Student: What surface does this antibody Fv cover on its target, the single-stranded DNA-binding protein from Rountreeviridae? Here are the sequences, numbered sequentially along each chain.

Target: MALQFNTIGFINFNKDYNKVLKSGAITVSFTSSTKNKDGEYETQYFNGLIPAKLAQHVKPFLNKELVKISGIASQAQKGYINFTILEVQQYKKETKSDVTDNDLPF

Starting design: VH: EVQLQQSGAELVKPGSSVKISCKTSGDTDTDIYINWVKQSHGKSLEWIGNIYPDTGDTRYNQKFKGKATLTVDKSSSTAYIQLNSLTSEDSAVYYCARQEFDENIWGFTGMDYWGQGTTLTVSS VL: DIVMTQSPASLSASVGDTVTITCRASEFIRAYLTWYQQKQGGSPQLLVYAADTRADAVPSRFSGSGSGTQFSLKINRLQPEDFGTYYCQHGIFSSGAFGGGTKLEIK

Modelled complex:
Amino acid sequence: MALQFNTIGFINFNKDYNKVLKSGAITVSFTSSTKNKDGEYETQYFNGLIPAKLAQHVKPFLNKELVKISGIASQAQKGYINFTILEVQQYKKETKSDVTDNDLPF
Amino acid sequence: EVQLQQSGAELVKPGSSVKISCKTSGDTDTDIYINWVKQSHGKSLEWIGNIYPDTGDTRYNQKFKGKATLTVDKSSSTAYIQLNSLTSEDSAVYYCARQEFDENIWGFTGMDYWGQGTTLTVSS
Amino acid sequence: DIVMTQSPASLSASVGDTVTITCRASEFIRAYLTWYQQKQGGSPQLLVYAADTRADAVPSRFSGSGSGTQFSLKINRLQPEDFGTYYCQHGIFSSGAFGGGTKLEIK
């Protein structure tokens, strides 16, 4: 049984850190925030992969609004945990974005 | 067994141009980028830019736009840096270095293989 | 432009010592920090990437740590071959900024 994950956060593509693979899959960065013991939010960043078949569905959410993100986690080499994103859903009605779709390489 | 072999030392006059080559060998089916790095005598390293050989796409450190032009000849597995309008401040060792995208961790590595360096001397 | 501030600029230590070199980014860079070693007369060599991932064949006495803006390279049980200059680097594509270097001299 695969380890499942679910979070609310931002999902970002930045060509300085992320790549469109030859398969058409896309690596991304996504966030998850938690409160620490002092009541302040701490944002964590994770590396994820969007399968090629989901790339066009996820594109409108990249670098924009807060979303629901879910999928499976697996061990990778060198102690990394790989997050395969299987679903991205709108979390809020309004969207905010500083990045246009013209900046995406797909 | 990956090797990056750079062209030899250059002694040139101010105002001229120079082109330094970097031939890669021993590579396999990995996605790689060729980076160029400057090191002036007794000083730190400066990233100049990189090139993706599959597409020829380049990125430049803003400081080196207009100074450096990166190109690649895929058929010979050779990357080039051309430096224009040379001054004594361009005197340095220039390195090429390979960087890959590691599909096992879905991320870029550092520059894991470096050329031997090419010394450029610009003298009046 | 992101500035990487490395300290100390130079460091003397004895074989067997443990040393720590630090690197501070002028803005948040997550874990995108790389460490290089350059021995005198040689090309830089990759030690650590992604803040804490050792490159292949790098001895376990080298360890990287940190995230955000503050990063460290720790070298346990210094060996004579560890002499040289150490550099940190951020943002492989966007700025490629290197720290000023730390020269490690063995007493």

Tutor: It covers strands bearing the target's Thr27, Tyr45 to Leu49 and Tyr80, along with a charged loop from Lys15 to Lys22 and another loop at Lys78. All structures and binding effects here are computed, with none tested by experiment.

Student: Which way, if any, does the first candidate, VH I105H, move binding?

Tutor: Sharply downward, in the prediction. VH Ile105 in CDR-H3 rests against target Tyr80. Histidine may be too polar there, but it yields no reliable pose to confirm that.

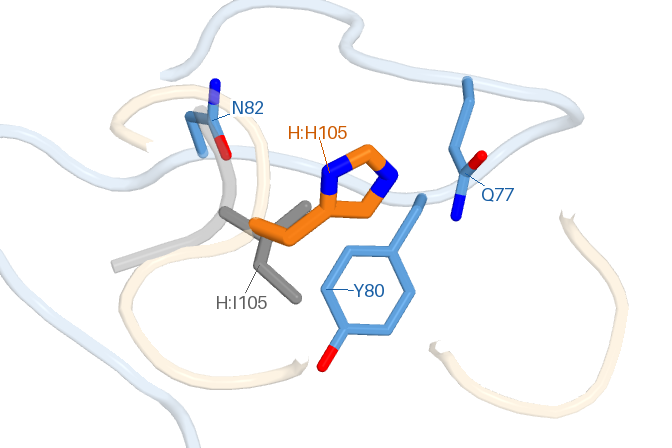
VH I105H near target Gln77, Tyr80 and Asn82, with the old side chain gray, the new one orange and target residues blue. Only one of the repeated predictions is pictured each time, with dashes for its possible hydrogen bonds; the discussion ignores those that don't recur across predictions.

Student: Would you call VL T53D a stronger or weaker binder?

Tutor: Weaker, as modelled. VL Thr53 in CDR-L2 touches target Lys78 and Tyr80 and hydrogen-bonds to the latter. Aspartate might seem suited to the lysine, but this candidate's pose is uncertain, so its contacts are unknown.

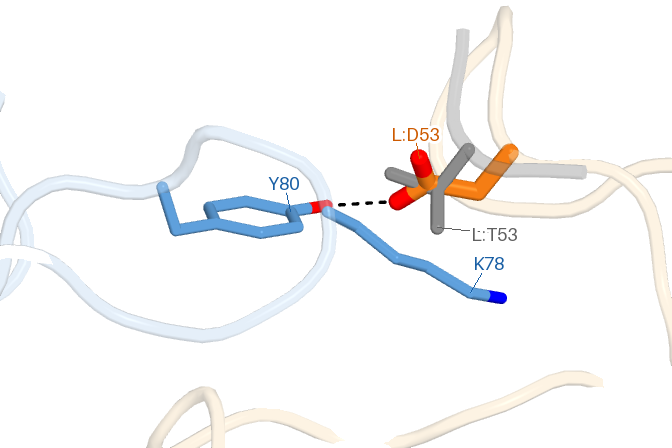
VL T53D beside target Lys78 and Tyr80.

Student: Is VH W106L expected to increase affinity?

Tutor: Yes, a large increase is expected, and this becomes the working design. In CDR-H3, tryptophan lies against target Thr27, Gly48, Leu49 and Asn82 to Thr84. Leucine keeps the first three and adds target Asn47, with a hydrogen bond from its own backbone. Elsewhere, VH Tyr33 bonds to target Lys19, while VL Ile92 and the VL Phe93 backbone engage target Asp16. The smaller hydrophobic side chain may let both chains settle better.

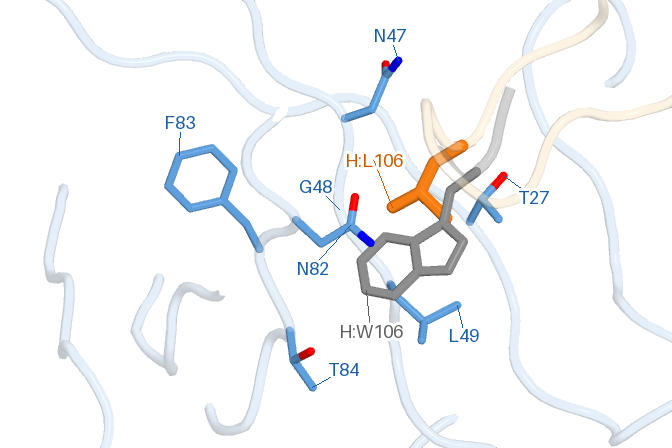
VH W106L among target Thr27, Asn47 to Leu49 and Asn82 to Thr84.

Student: Would adding VH G107M loosen its grip?

Tutor: No, its predicted grip tightens, so the change joins the working design. The glycine has no lasting target contact, and methionine only grazes target Asn47 and Tyr80. VL Arg30 gains a hydrogen bond to that Asn47, so the benefit may be indirect.

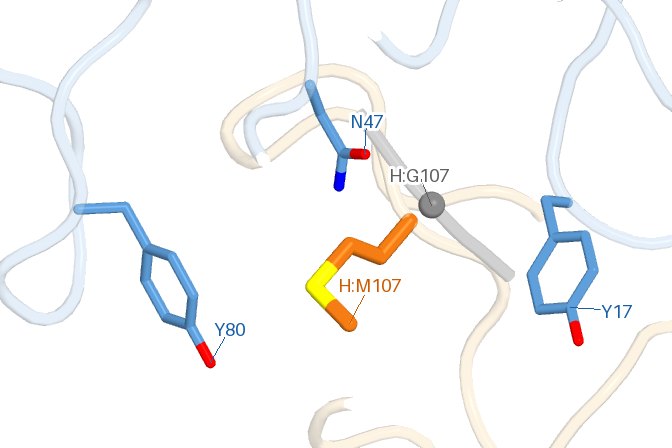
VH G107M near target Tyr17, Asn47 and Tyr80.

Student: Could VL S95G weaken the interaction?

Tutor: Unlikely; it is predicted to stay similar, and serine remains. Neither residue at this CDR-L3 position holds a contact with the target. VH Tyr33 gains packing against target Lys19 and the VL Ser94 backbone bonds to target Asp16, without evident benefit.

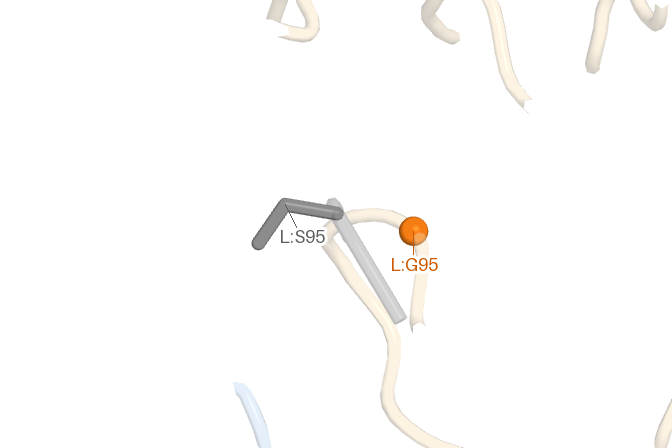
VL S95G, with no target residue close enough to draw.

Student: How would you sort VH I105F: stronger binder, weaker binder or no change?

Tutor: Weaker binder, by prediction. Isoleucine touches target Tyr80, while phenylalanine also reaches Gln77 and Lys78. Broader contact does not help, and since histidine also loses, I infer that this spot prefers an aliphatic side chain to a ring.

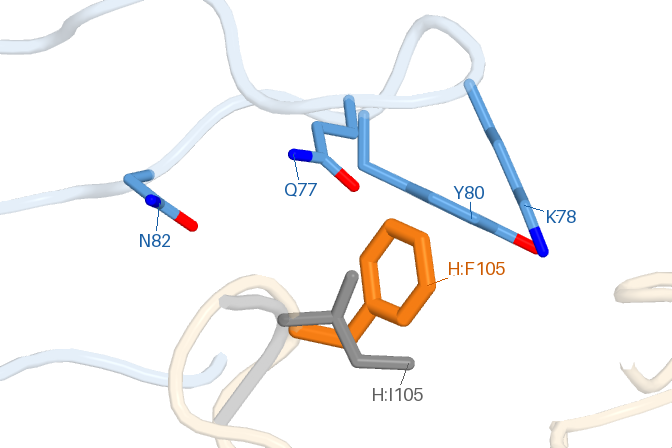
VH I105F beside target Gln77, Lys78, Tyr80 and Asn82.

Student: In what direction, if any, does VL S94P move binding?

Tutor: Downward, as computed. VL Ser94 in CDR-L3 hydrogen-bonds to target Asp16, which proline hardly reaches. Bonds from VL Arg30, Tyr32 and Phe93 to target Ser29, Asn47 and Asp16, respectively, also disappear, although VH Tyr52 gains one to target Lys19. Proline's rigid backbone may unsettle the neighboring loops.

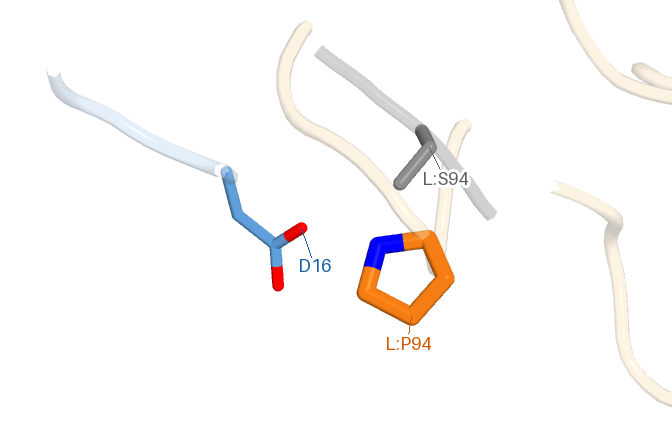
VL S94P beside target Asp16.

Student: Does VH F108Y make a stronger or weaker binder?

Tutor: Neither; predicted binding is comparable, and phenylalanine stays. In CDR-H3 it leans on target Asp16 and Tyr17, whereas tyrosine keeps only Tyr17. That shared aromatic contact may be what matters.

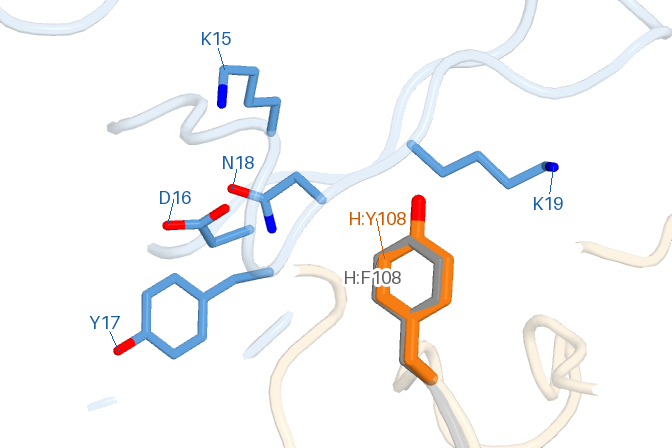
VH F108Y alongside target Lys15 to Lys19.

Student: Should we expect higher affinity from VH M107F?

Tutor: No; a decrease is expected. Methionine skims target Asn47 and Tyr80, while phenylalanine presses on Tyr80, and neighboring VH Phe108 loses target Asp16. A flexible chain may fill space that glycine leaves empty, without the displacement a rigid ring could cause.

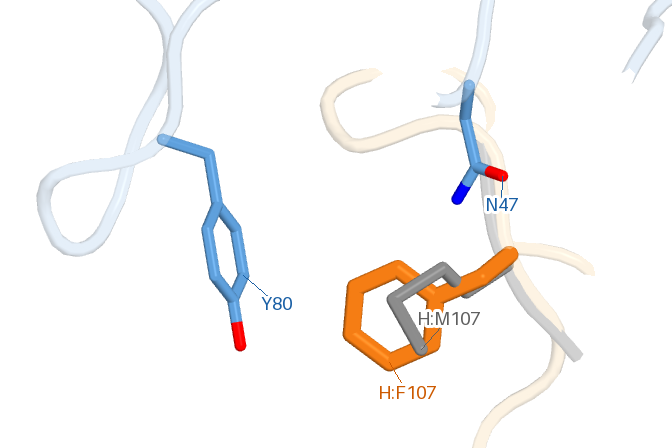
VH M107F near target Asn47 and Tyr80.

Student: Would the VL H90F candidate lose grip?

Tutor: No, its modelled grip stays about the same, and histidine is kept. Either ring at this CDR-L3 position merely brushes target Tyr17. VL Arg30 loses its bond to target Ser29 at no apparent cost.

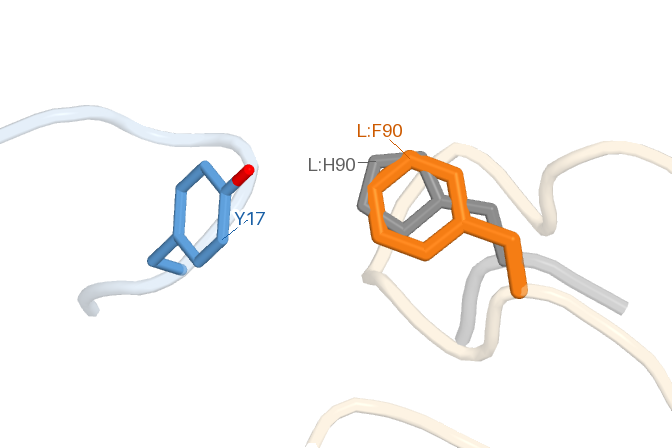
VL H90F near target Tyr17.

Student: Could VH D102L weaken the interaction?

Tutor: Yes, it is predicted to weaken it greatly. VH Asp102 in CDR-H3 forms a salt bridge with target Lys78, while uncharged leucine finds no steady partner. VL Arg30 and Tyr32 also lose target Asn47, and VH Phe108 loses target Asp16. New contacts, including a bridge from VL Asp56 to that same lysine, do not compensate, suggesting that the placement of the charge matters.

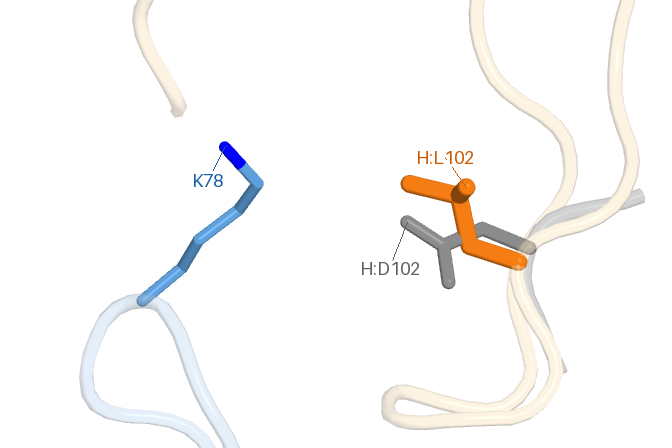
VH D102L beside target Lys78.

Student: Where does VL S94K belong: stronger, weaker or no change?

Tutor: No change is predicted, so serine stays. Lysine gives up serine's hydrogen bond and scarcely meets target Asp16. VL Phe93 loses that residue too, while VH Tyr52 bonds to target Lys19. Those Asp16 bonds therefore seem dispensable, and their loss alone probably does not explain proline's penalty.

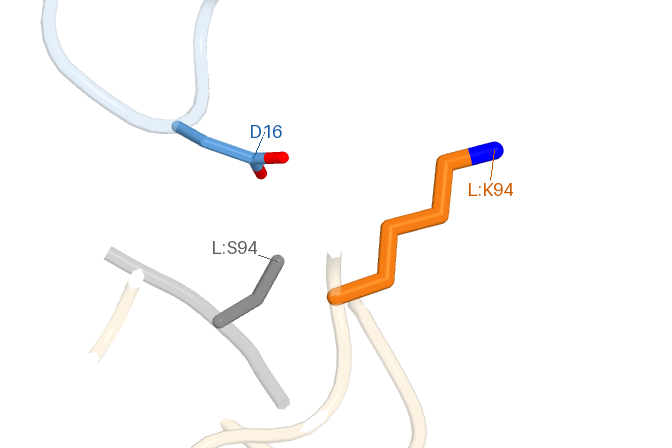
VL S94K near target Asp16, with the old binder laid onto the new pose.

Student: Which way, if any, does VH L106F shift binding?

Tutor: Downward, in the prediction. In the working design, leucine sits against target Asn47, Gly48 and Leu49. Phenylalanine adds Thr27 and Asn82, both of which tryptophan also touches. Both aromatics fare worse than leucine, so fit appears to matter more than reach.

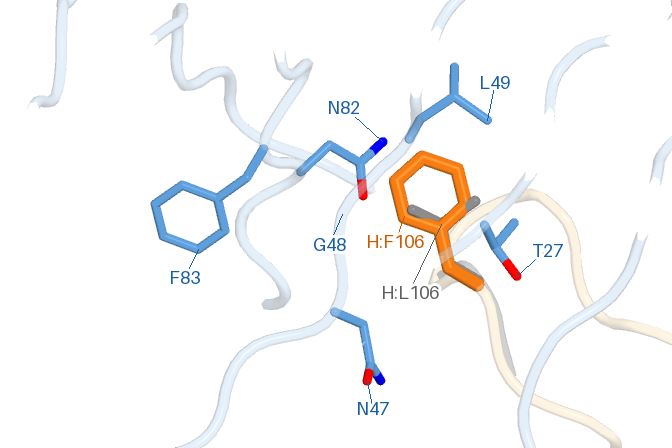
VH L106F among target Thr27, Asn47 to Leu49, Asn82 and Phe83.

Student: Would you call VH F101V stronger or weaker?

Tutor: Much weaker, as modelled. VH Phe101 in CDR-H3 spans target Lys19, Leu21 and Thr27, but valine reaches only Lys19. Although VH Leu106 picks up target Thr27, this patch seems to need a large hydrophobic side chain to cover it.

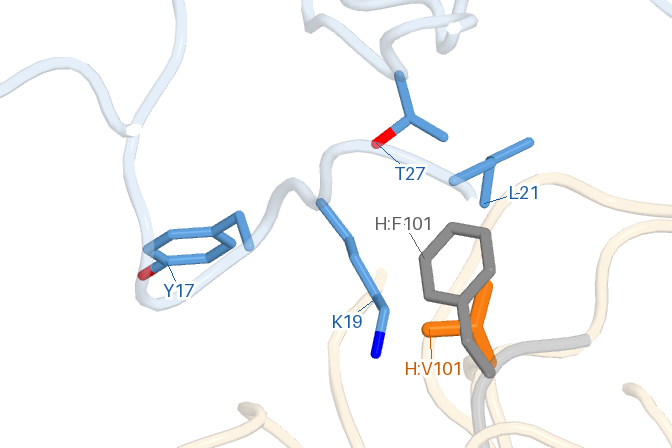
VH F101V near target Tyr17, Lys19, Leu21 and Thr27.

Student: Is VH Y33T expected to raise affinity?

Tutor: No; a large decrease is expected. VH Tyr33 in CDR-H1 hydrogen-bonds to target Lys19. Threonine also has a hydroxyl but makes no lasting contact, presumably because it is too short. The bonds from VL Arg30 to target Asn47 and VL Phe93 to target Asp16 vanish as well.

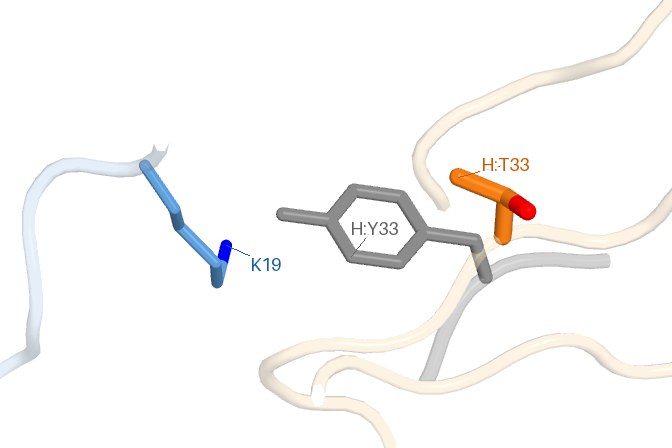
VH Y33T beside target Lys19.

Student: Would VL R30I cost the binder some grip?

Tutor: Yes, its predicted grip loosens greatly. VL Arg30 in CDR-L1 lies against target Tyr45 and hydrogen-bonds to Ser29 and Asn47. Isoleucine retains only the packing, and VH Asn104 loses its bond to target Gln77, though some packing appears elsewhere. Since VL H90F tolerates losing the Ser29 bond, the Asn47 bond may be the more valuable.

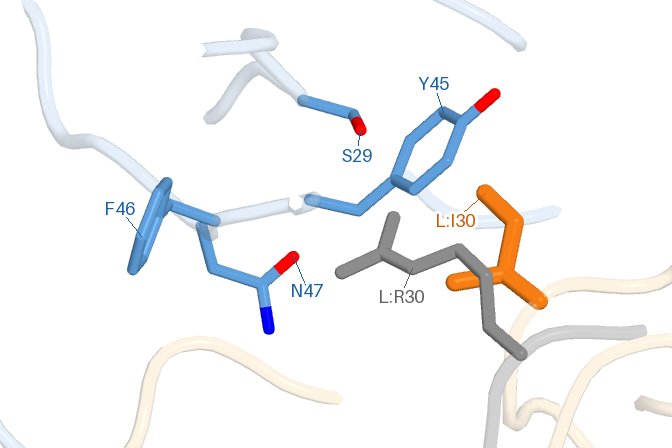
VL R30I near target Ser29 and Tyr45 to Asn47.

Student: Could VH N104D weaken binding?

Tutor: Unlikely; it is expected to stay similar, and asparagine remains. Both residues rest against target Gln77 from CDR-H3. Only asparagine hydrogen-bonds to it, so that bond seems to contribute little.

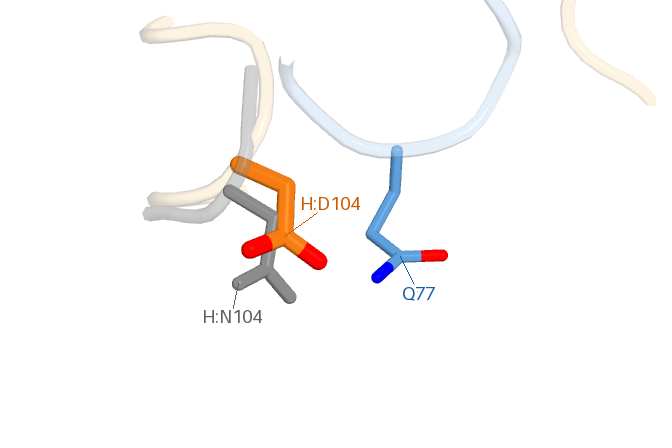
VH N104D beside target Gln77.

Student: Which design comes out best overall?

Tutor: The one carrying VH W106L and VH G107M. It is predicted to bind far better than the start, with a confidently modelled interface.

Final design: VH: EVQLQQSGAELVKPGSSVKISCKTSGDTDTDIYINWVKQSHGKSLEWIGNIYPDTGDTRYNQKFKGKATLTVDKSSSTAYIQLNSLTSEDSAVYYCARQEFDENILMFTGMDYWGQGTTLTVSS VL: DIVMTQSPASLSASVGDTVTITCRASEFIRAYLTWYQQKQGGSPQLLVYAADTRADAVPSRFSGSGSGTQFSLKINRLQPEDFGTYYCQHGIFSSGAFGGGTKLEIK

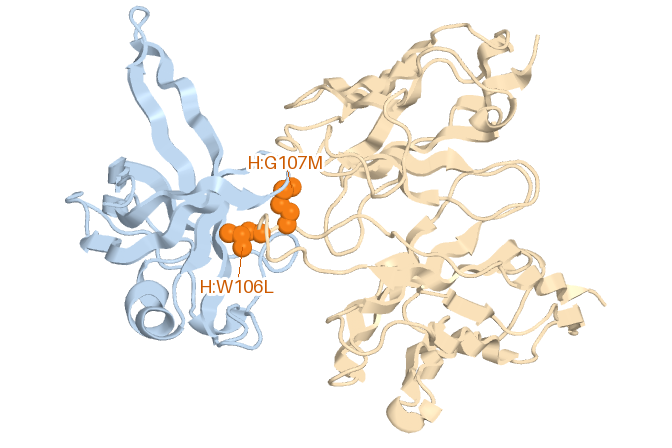
The whole final complex, with the target pale blue, the binder pale orange and the side chains of VH W106L and G107M as orange spheres.

Student: What does this target want from a binder?

Tutor: The predictions favor a CDR-H3 with hydrophobic side chains sized to each patch: a large ring at VH 101 over target Lys19, Leu21 and Thr27, isoleucine at VH 105 against target Tyr80, leucine at VH 106 along target Asn47 to Leu49, and flexible methionine at VH 107. They also favor well-placed polar partners, namely VH Asp102 for target Lys78, VH Tyr33 for target Lys19 and VL Arg30 for target Asn47.

They argue against rings at VH 105 to 107, shortening VH 33 or 101, hydrophobic replacements for the charges at VH 102 and VL 30, aspartate at VL 53 and proline at VL 94.